The target, a DUF2577 domain-containing protein from Paenibacillaceae: MALLIEGGPVSQFKALVREIGHNKDVDIEFATILAPLPDIRIKIDNMPIELDADDVTVCEHLRDHKREVTINGGEVVEMTVMSPIKAGDRVAVAMYADNQGYLVIDRI

The starting binder, a nanobody (VHH): EVQLQASGGGLVQAGGSLRLSCAASRSLSSFFRMGWYRQAPGKQRELVASIFDNGGTKYPDSVKGRFAISRDNAENTVYLQMNSLKPEDTAVYYCNTKGYDDEEFWGQGTQVTVSS

Computed backbone of the complex, before any changes:
Amino acid sequence: MALLIEGGPVSQFKALVREIGHNKDVDIEFATILAPLPDIRIKIDNMPIELDADDVTVCEHLRDHKREVTINGGEVVEMTVMSPIKAGDRVAVAMYADNQGYLVIDRI
Amino acid sequence: EVQLQASGGGLVQAGGSLRLSCAASRSLSSFFRMGWYRQAPGKQRELVASIFDNGGTKYPDSVKGRFAISRDNAENTVYLQMNSLKPEDTAVYYCNTKGYDDEEFWGQGTQVTVSS
Repeated sequence: MALLIEGGPVSQFKALVREIGHNKDVDIEFATILAPLPDIRIKIDNMPIELDADDVTVCEHLRDHKREVTINGGEVVEMTVMSPIKAGDRVAVAMYADNQGYLVIDRI
Repeated sequence: EVQLQASGGGLVQAGGSLRLSCAASRSLSSFFRMGWYRQAPGKQRELVASIFDNGGTKYPDSVKGRFAISRDNAENTVYLQMNSLKPEDTAVYYCNTKGYDDEEFWGQGTQVTVSS
């Protein structure tokens, strides 16, 4: 069974264009690190509340992680990269309108 | 003061489902974050699901894809739908809220037991 869209042909076309053309909003805000990982705490500018470790997700490159690298074209070795985050750091934080969480993207 | 009343726990077989409810004494719009935590004996309390004022959600990898948090603003109630339950999900589950004044409130726990 087919469902019909109400309105005349021009109105139906306009409604379709609006639906297809809709874009997702992404907000980028700046924040200050109040405490580093693992019990990270941040303060987003213009927000009255502090965000804790349960409120945020930190991008992998800002956490402890491992990478394979070469030095001077030599053998592949494994490098452990420690989190660079410290209190006082300024960071960019992404907020998505759809499925919103708070993502710490990078230091600035 | 905020009162949180959690319910819906019980005994269920592995692979089964349960839905937890948390009724709040205040409008849900007064909270920045609402969430569910769980604690098994001898373990640290851990986050299970969060829903933020903007509708965003957060889950740990251990429950992602199996659990879903939702809210009903008209009923001032937050829900946790738990599917594909495993014995390791056995714990006391607590609801929690964080207000815009940074105050947190906790409900009493509800026991969830998953038998193999």

Residues are numbered sequentially along each chain, without an antibody numbering scheme. All structures and binding outcomes here are computed, and none comes from a measurement.

The site includes a target loop running through I49, E50, L51 and D52, the helical D54 and D55, and a strand carrying Q100 and Y102. The binder's R33 (CDR1) and K98 (CDR3) form salt bridges with target D52 and D55, while its framework residues Y37 and L47 meet target D54. Binder F32 (CDR1) rests against target M47, I49, L51, D55 and Y102. The starting design is the first running best.

We begin in CDR2 with F52W and D53S. This variant is predicted to perform on par with the running best. Binder F52 lies against target D55 and Y102; tryptophan keeps the D55 contact and adds a hydrogen bond there, but leaves Y102. Position 53 gives up a faint contact with target Y102, and binder K58 loses backbone bonds to target A53 and D54. Gains and losses may cancel, and neither mutation is kept.

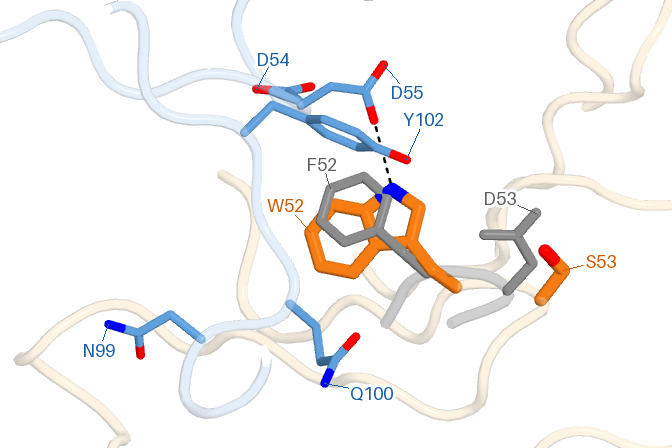
F52W and D53S near target D55 and Y102, with old side chains in gray, new ones in orange and target residues in blue. Only one of the repeated predictions is pictured each time, with dashes for its possible hydrogen bonds; only those that persist from model to model count as bonds in the text.

The F52R variant is expected to bind less strongly. It replaces the ring against target D55 and Y102 with a flexible, charged chain, and the complex cannot be modelled reliably. In this background, arginine apparently fails to make up for the lost packing, so F52 stays.

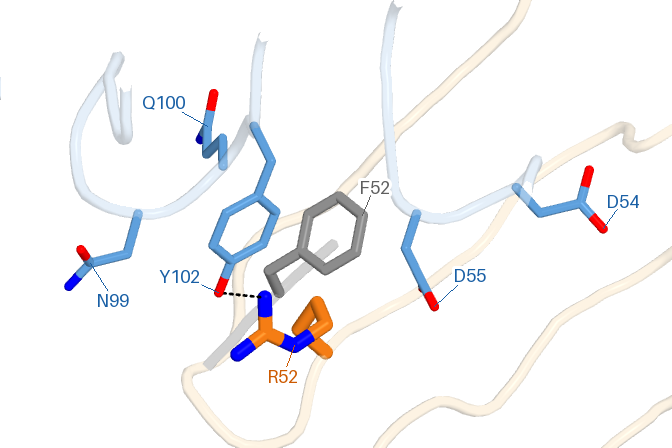
F52R with target D54, D55, Q100 and Y102.

Here is what G55D and K58Y, both in CDR2, do to this binder: they sharply lower its predicted affinity. Binder K58 hydrogen-bonds to the backbone of target A53, D54 and V56, while binder G55 has no stable contact. The variant has no trustworthy placement. Losing lysine's reach or glycine's flexibility could be responsible, and both mutations are dropped.

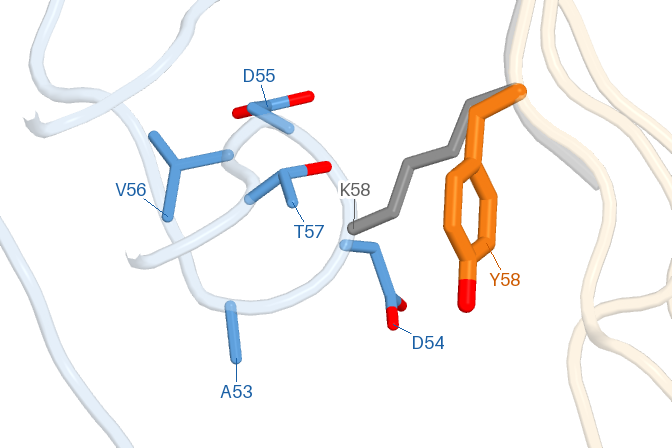
K58Y, laid onto the earlier design's pose, with target A53, D54 and V56.

Introducing T57S into CDR2 leaves modelled affinity about the same. This binder position bonds to target Q100 backbone to backbone, which serine does as readily as threonine. Binder N54 gains a hydrogen bond to the backbone of target G101, without evident benefit. The threonine is retained.

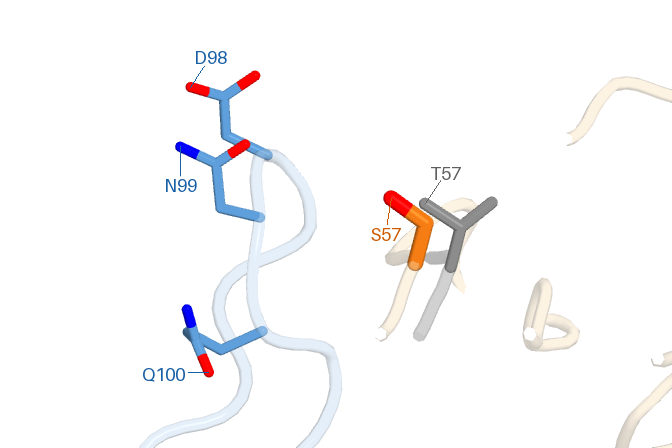
T57S beside target D98, N99 and Q100.

When introduced into CDR3, G99A and D102N have little effect on predicted binding. Binder position 99 only grazes target I49 either way. Binder D102 touches I49 but sits near the like charge of target E50; neutral asparagine contacts both and hydrogen-bonds to the E50 backbone. The chemistry looks more suitable, yet the running best does not change.

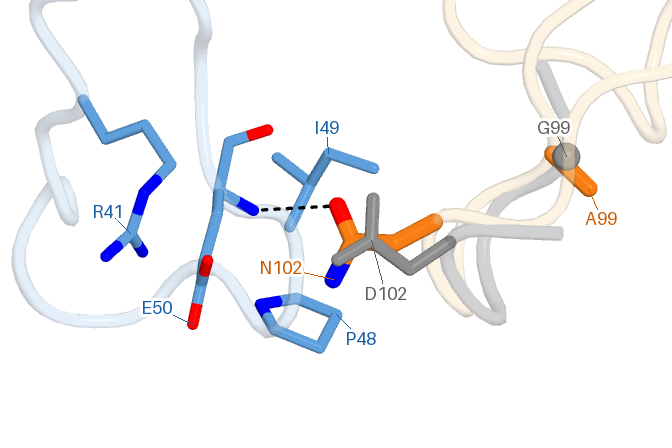
D102N and G99A with target P48, I49 and E50.

Following T57E, K58A and G99S, the target is expected to be bound worse than by the running best. Alanine cannot make the bonds of binder K58 to the target backbone, and glutamate adds negative charge near an acidic site. The modelled arrangement is too uncertain to apportion blame, and all three are discarded.

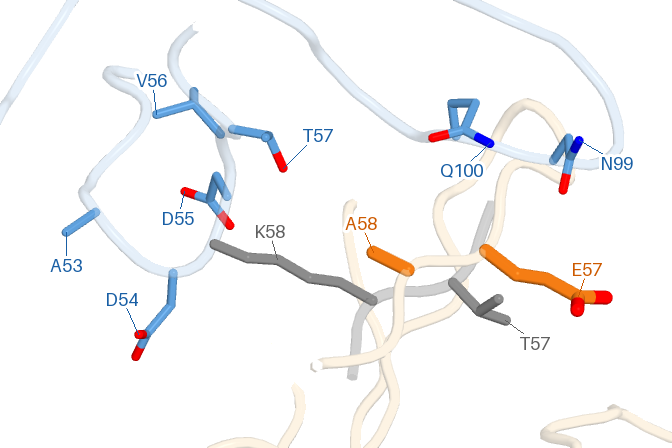
K58A and T57E with target A53 to T57 and Q100.

Against the target, the E104Q variant is predicted to perform better than the running best. Binder E104, in CDR3, sits close to target D52, acid against acid. Glutamine has nearly the same shape without the charge and only brushes D52, so the gain likely comes from relieving repulsion. This variant becomes the running best.

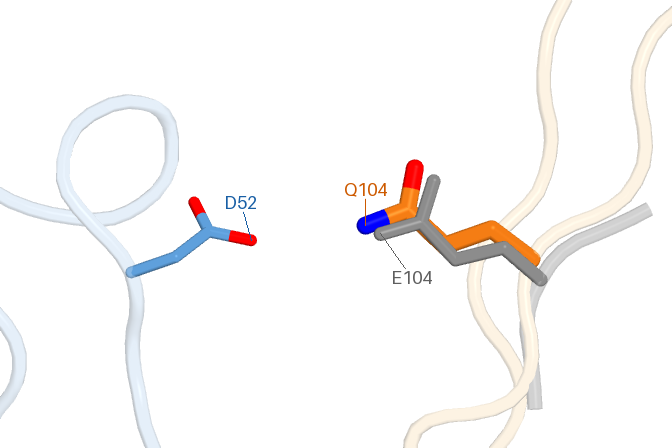
E104Q beside target D52.

The variant with R33S, N54S and T57V is expected to bind far less strongly. Serine cannot reproduce the salt bridges from binder R33 to target D52 and D55, whereas binder N54 merely skims target Y96 and A97, and binder T57 bonds through its backbone. R33S is thus the natural suspect, but it is not isolated and no dependable complex emerges. None is kept.

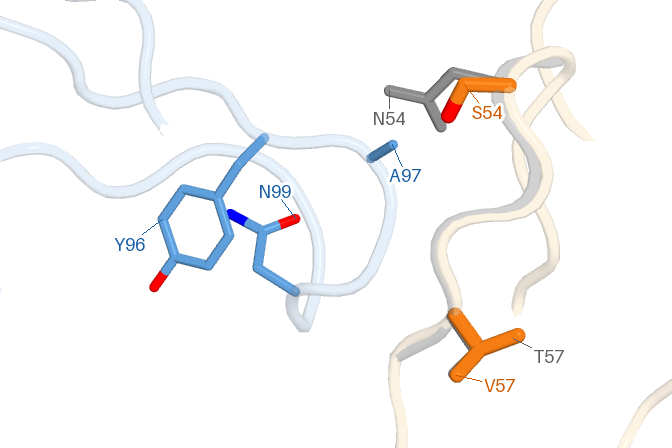
N54S and T57V, laid onto the earlier design's pose, with target Y96, A97 and N99.

Here is what F52R and N54L do together: they raise predicted affinity. The binder shifts on the target. Where F52 lay against target D55, G101 and Y102, arginine hydrogen-bonds to Y102 and the N99 backbone and leans on Q100. Binder L54 also packs against target Q100, and binder positions 53, 54 and 56 form backbone hydrogen bonds with it. Meanwhile binder F32 leaves target Y102, and binder D102 loses a salt bridge to target R41.

Recall that F52R alone fared worse. Its value seems to depend on context, supplied by L54, Q104 or both. The pair joins E104Q in the running best.

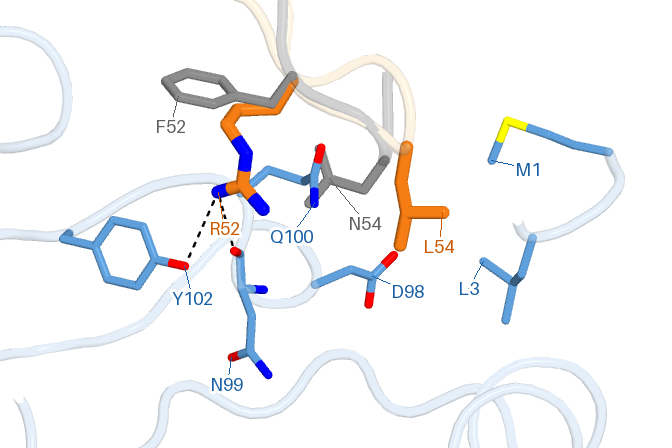
F52R and N54L, with the old binder laid onto the new pose, near target N99, Q100 and Y102.

Introducing F32H and R52S greatly decreases modelled affinity, and the binder docks differently. Position 32 leaves the nonpolar target residues M47, I49 and L51 to touch target D54 and bond to the backbone of A53 and V56. Binder S52 makes no lasting contact, so the arginine's hydrogen bonds are gone. The new contacts seem a poor exchange, and the pair is dropped.

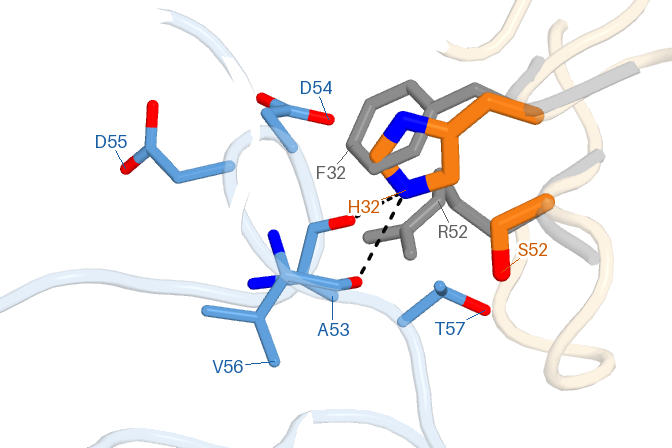
F32H and R52S, with the old binder laid onto the new pose, near target A53 to T57.

When introduced into CDR1, S29D leaves predicted binding essentially unchanged. Neither serine nor aspartate engages the target steadily, which may be why the added charge is tolerated. The binder keeps S29.

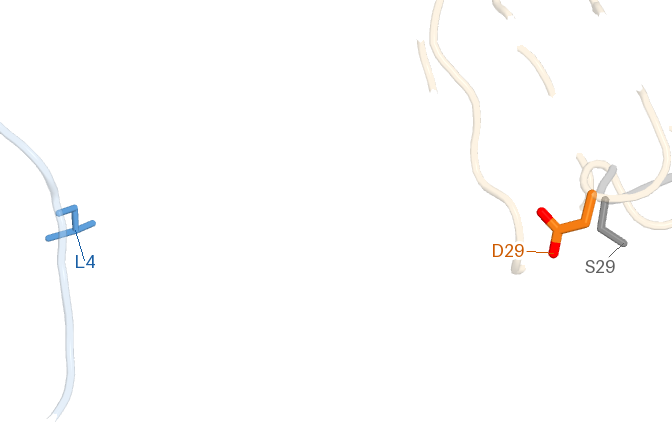
S29D with target L4.

Following S29F, the target is expected to be bound far worse than by the running best. There is no stable contact to lose here, and the variant's placement is unreliable, so contacts do not explain the result. Perhaps a bulky ring disturbs CDR1 where a small polar group does not. Serine stays.

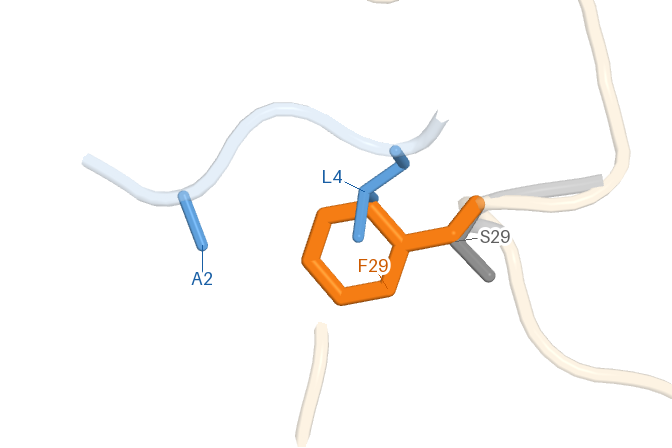
S29F, laid onto the earlier design's pose, with target A2 and L4.

Against the target, the R33K variant performs far worse than the running best in the prediction. Binder R33 pairs with target D52 and D55; lysine preserves the charge, yet yields no credible complex. Arginine's longer reach and broad, flat guanidinium group are probably needed to span both carboxylates, and it is retained.

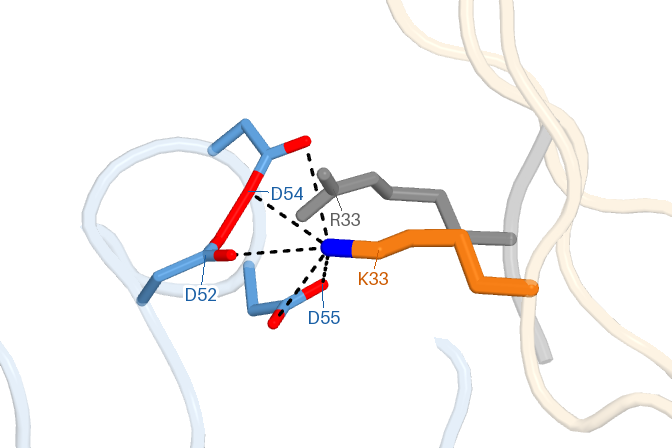
R33K with target D52, D54 and D55.

The variant with F32Y, R52H and Y100M is expected to bind much less strongly. It adds a hydroxyl to the ring facing target M47, I49 and L51, shortens the side chain that reaches target N99 and Y102, and replaces a CDR3 tyrosine that just skirts target I49. With the docking left uncertain, their effects cannot be separated. All are discarded.

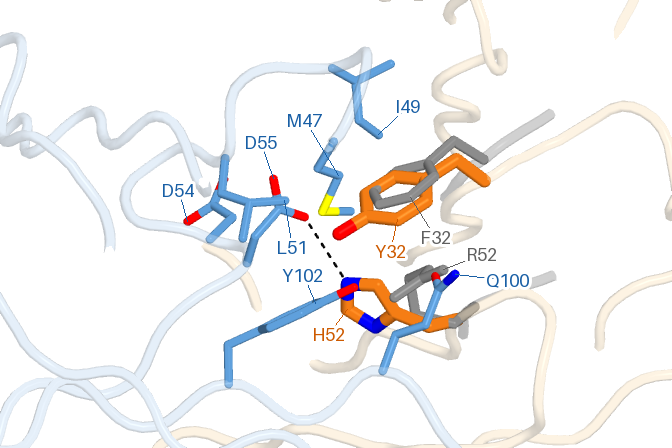
F32Y and R52H with target M47, I49, L51, Q100 and Y102.

Here is what K98N does to this binder: it lowers computed affinity steeply. Binder K98 lies along target I49, bonds to the E50 backbone and forms salt bridges with D52 and D55. Short, neutral asparagine presumably cannot cover those roles, and no convincing complex is found. The lysine stays.

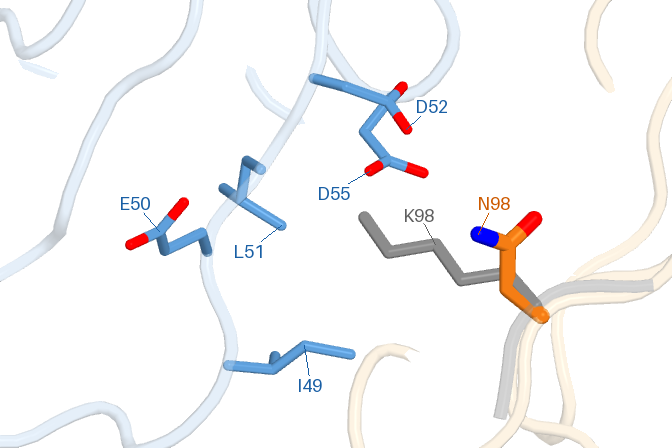
K98N, laid onto the earlier design's pose, with target I49, E50, D52 and D55.

Introducing G56L, G99A and D102N increases predicted affinity. Binder L56 keeps glycine's backbone bond to target Q100 and adds packing against A97 and Q100. Binder A99 still only grazes target I49, while binder N102 again trades repulsion from target E50 for packing and a bond to its backbone. Binder F32 regains target Y102 but leaves M47, and the bonds from binder R52 to the target N99 backbone and from the binder D53 backbone to target Q100 disappear.

The CDR3 pair made little difference earlier, which points toward G56L, but the background has changed and the leucine is never tested alone. All three are carried forward.

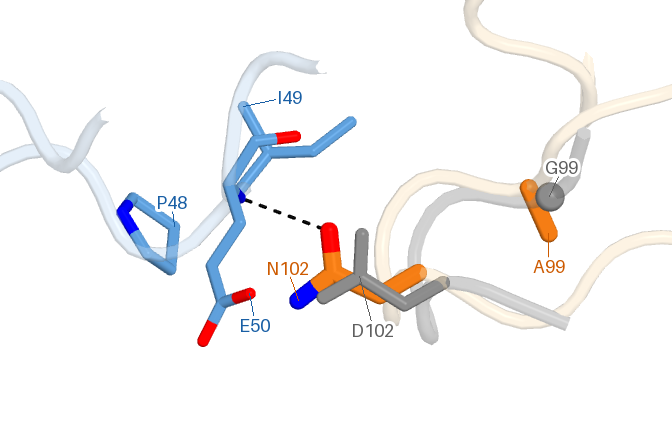
D102N and G99A beside target P48, I49 and E50.

This last variant is the best overall. It carries F52R, N54L, G56L, G99A, D102N and E104Q, has a confidently modelled interface, and is predicted to bind far better than the start.

Its sequence: EVQLQASGGGLVQAGGSLRLSCAASRSLSSFFRMGWYRQAPGKQRELVASIRDLGLTKYPDSVKGRFAISRDNAENTVYLQMNSLKPEDTAVYYCNTKAYDNEQFWGQGTQVTVSS

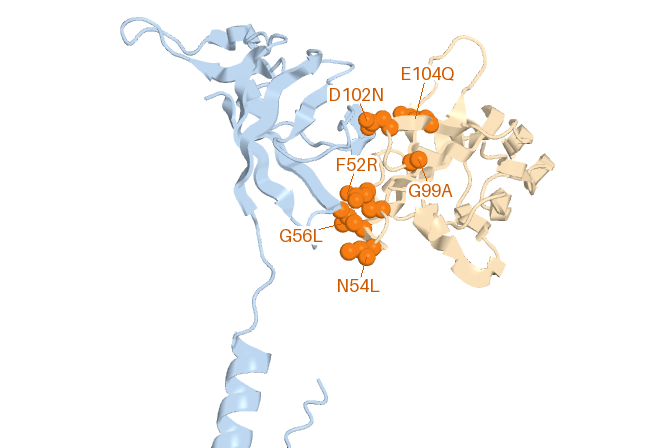
The whole final complex, with the target in pale blue, the binder in pale orange and side chains that differ from the start as orange spheres.

What does this target want? The predictions favor positive charge facing its D52 and D55, specifically arginine at binder position 33 and lysine at 98. Nearby, they favor a neutral amide over an acid: binder Q104 ends up hydrogen-bonded to target D52, and binder N102 fits beside target E50, though its own benefit is unproven.

The favored design also places binder F32 on target I49, L51 and Y102, and holds target D54 with binder Y37, L47 and K58. Its CDR2 gathers around target Q100, combining backbone hydrogen bonds, leucines at 54 and 56, and an arginine at 52 that reaches target Y102 and appears to suit only the right surroundings.

The predictions argue against replacing binder R33, even with lysine, removing the charge of K98, or putting a bulky ring at position 29. Variants that alter binder F32 or K58 also fare poorly, though always in company with other mutations.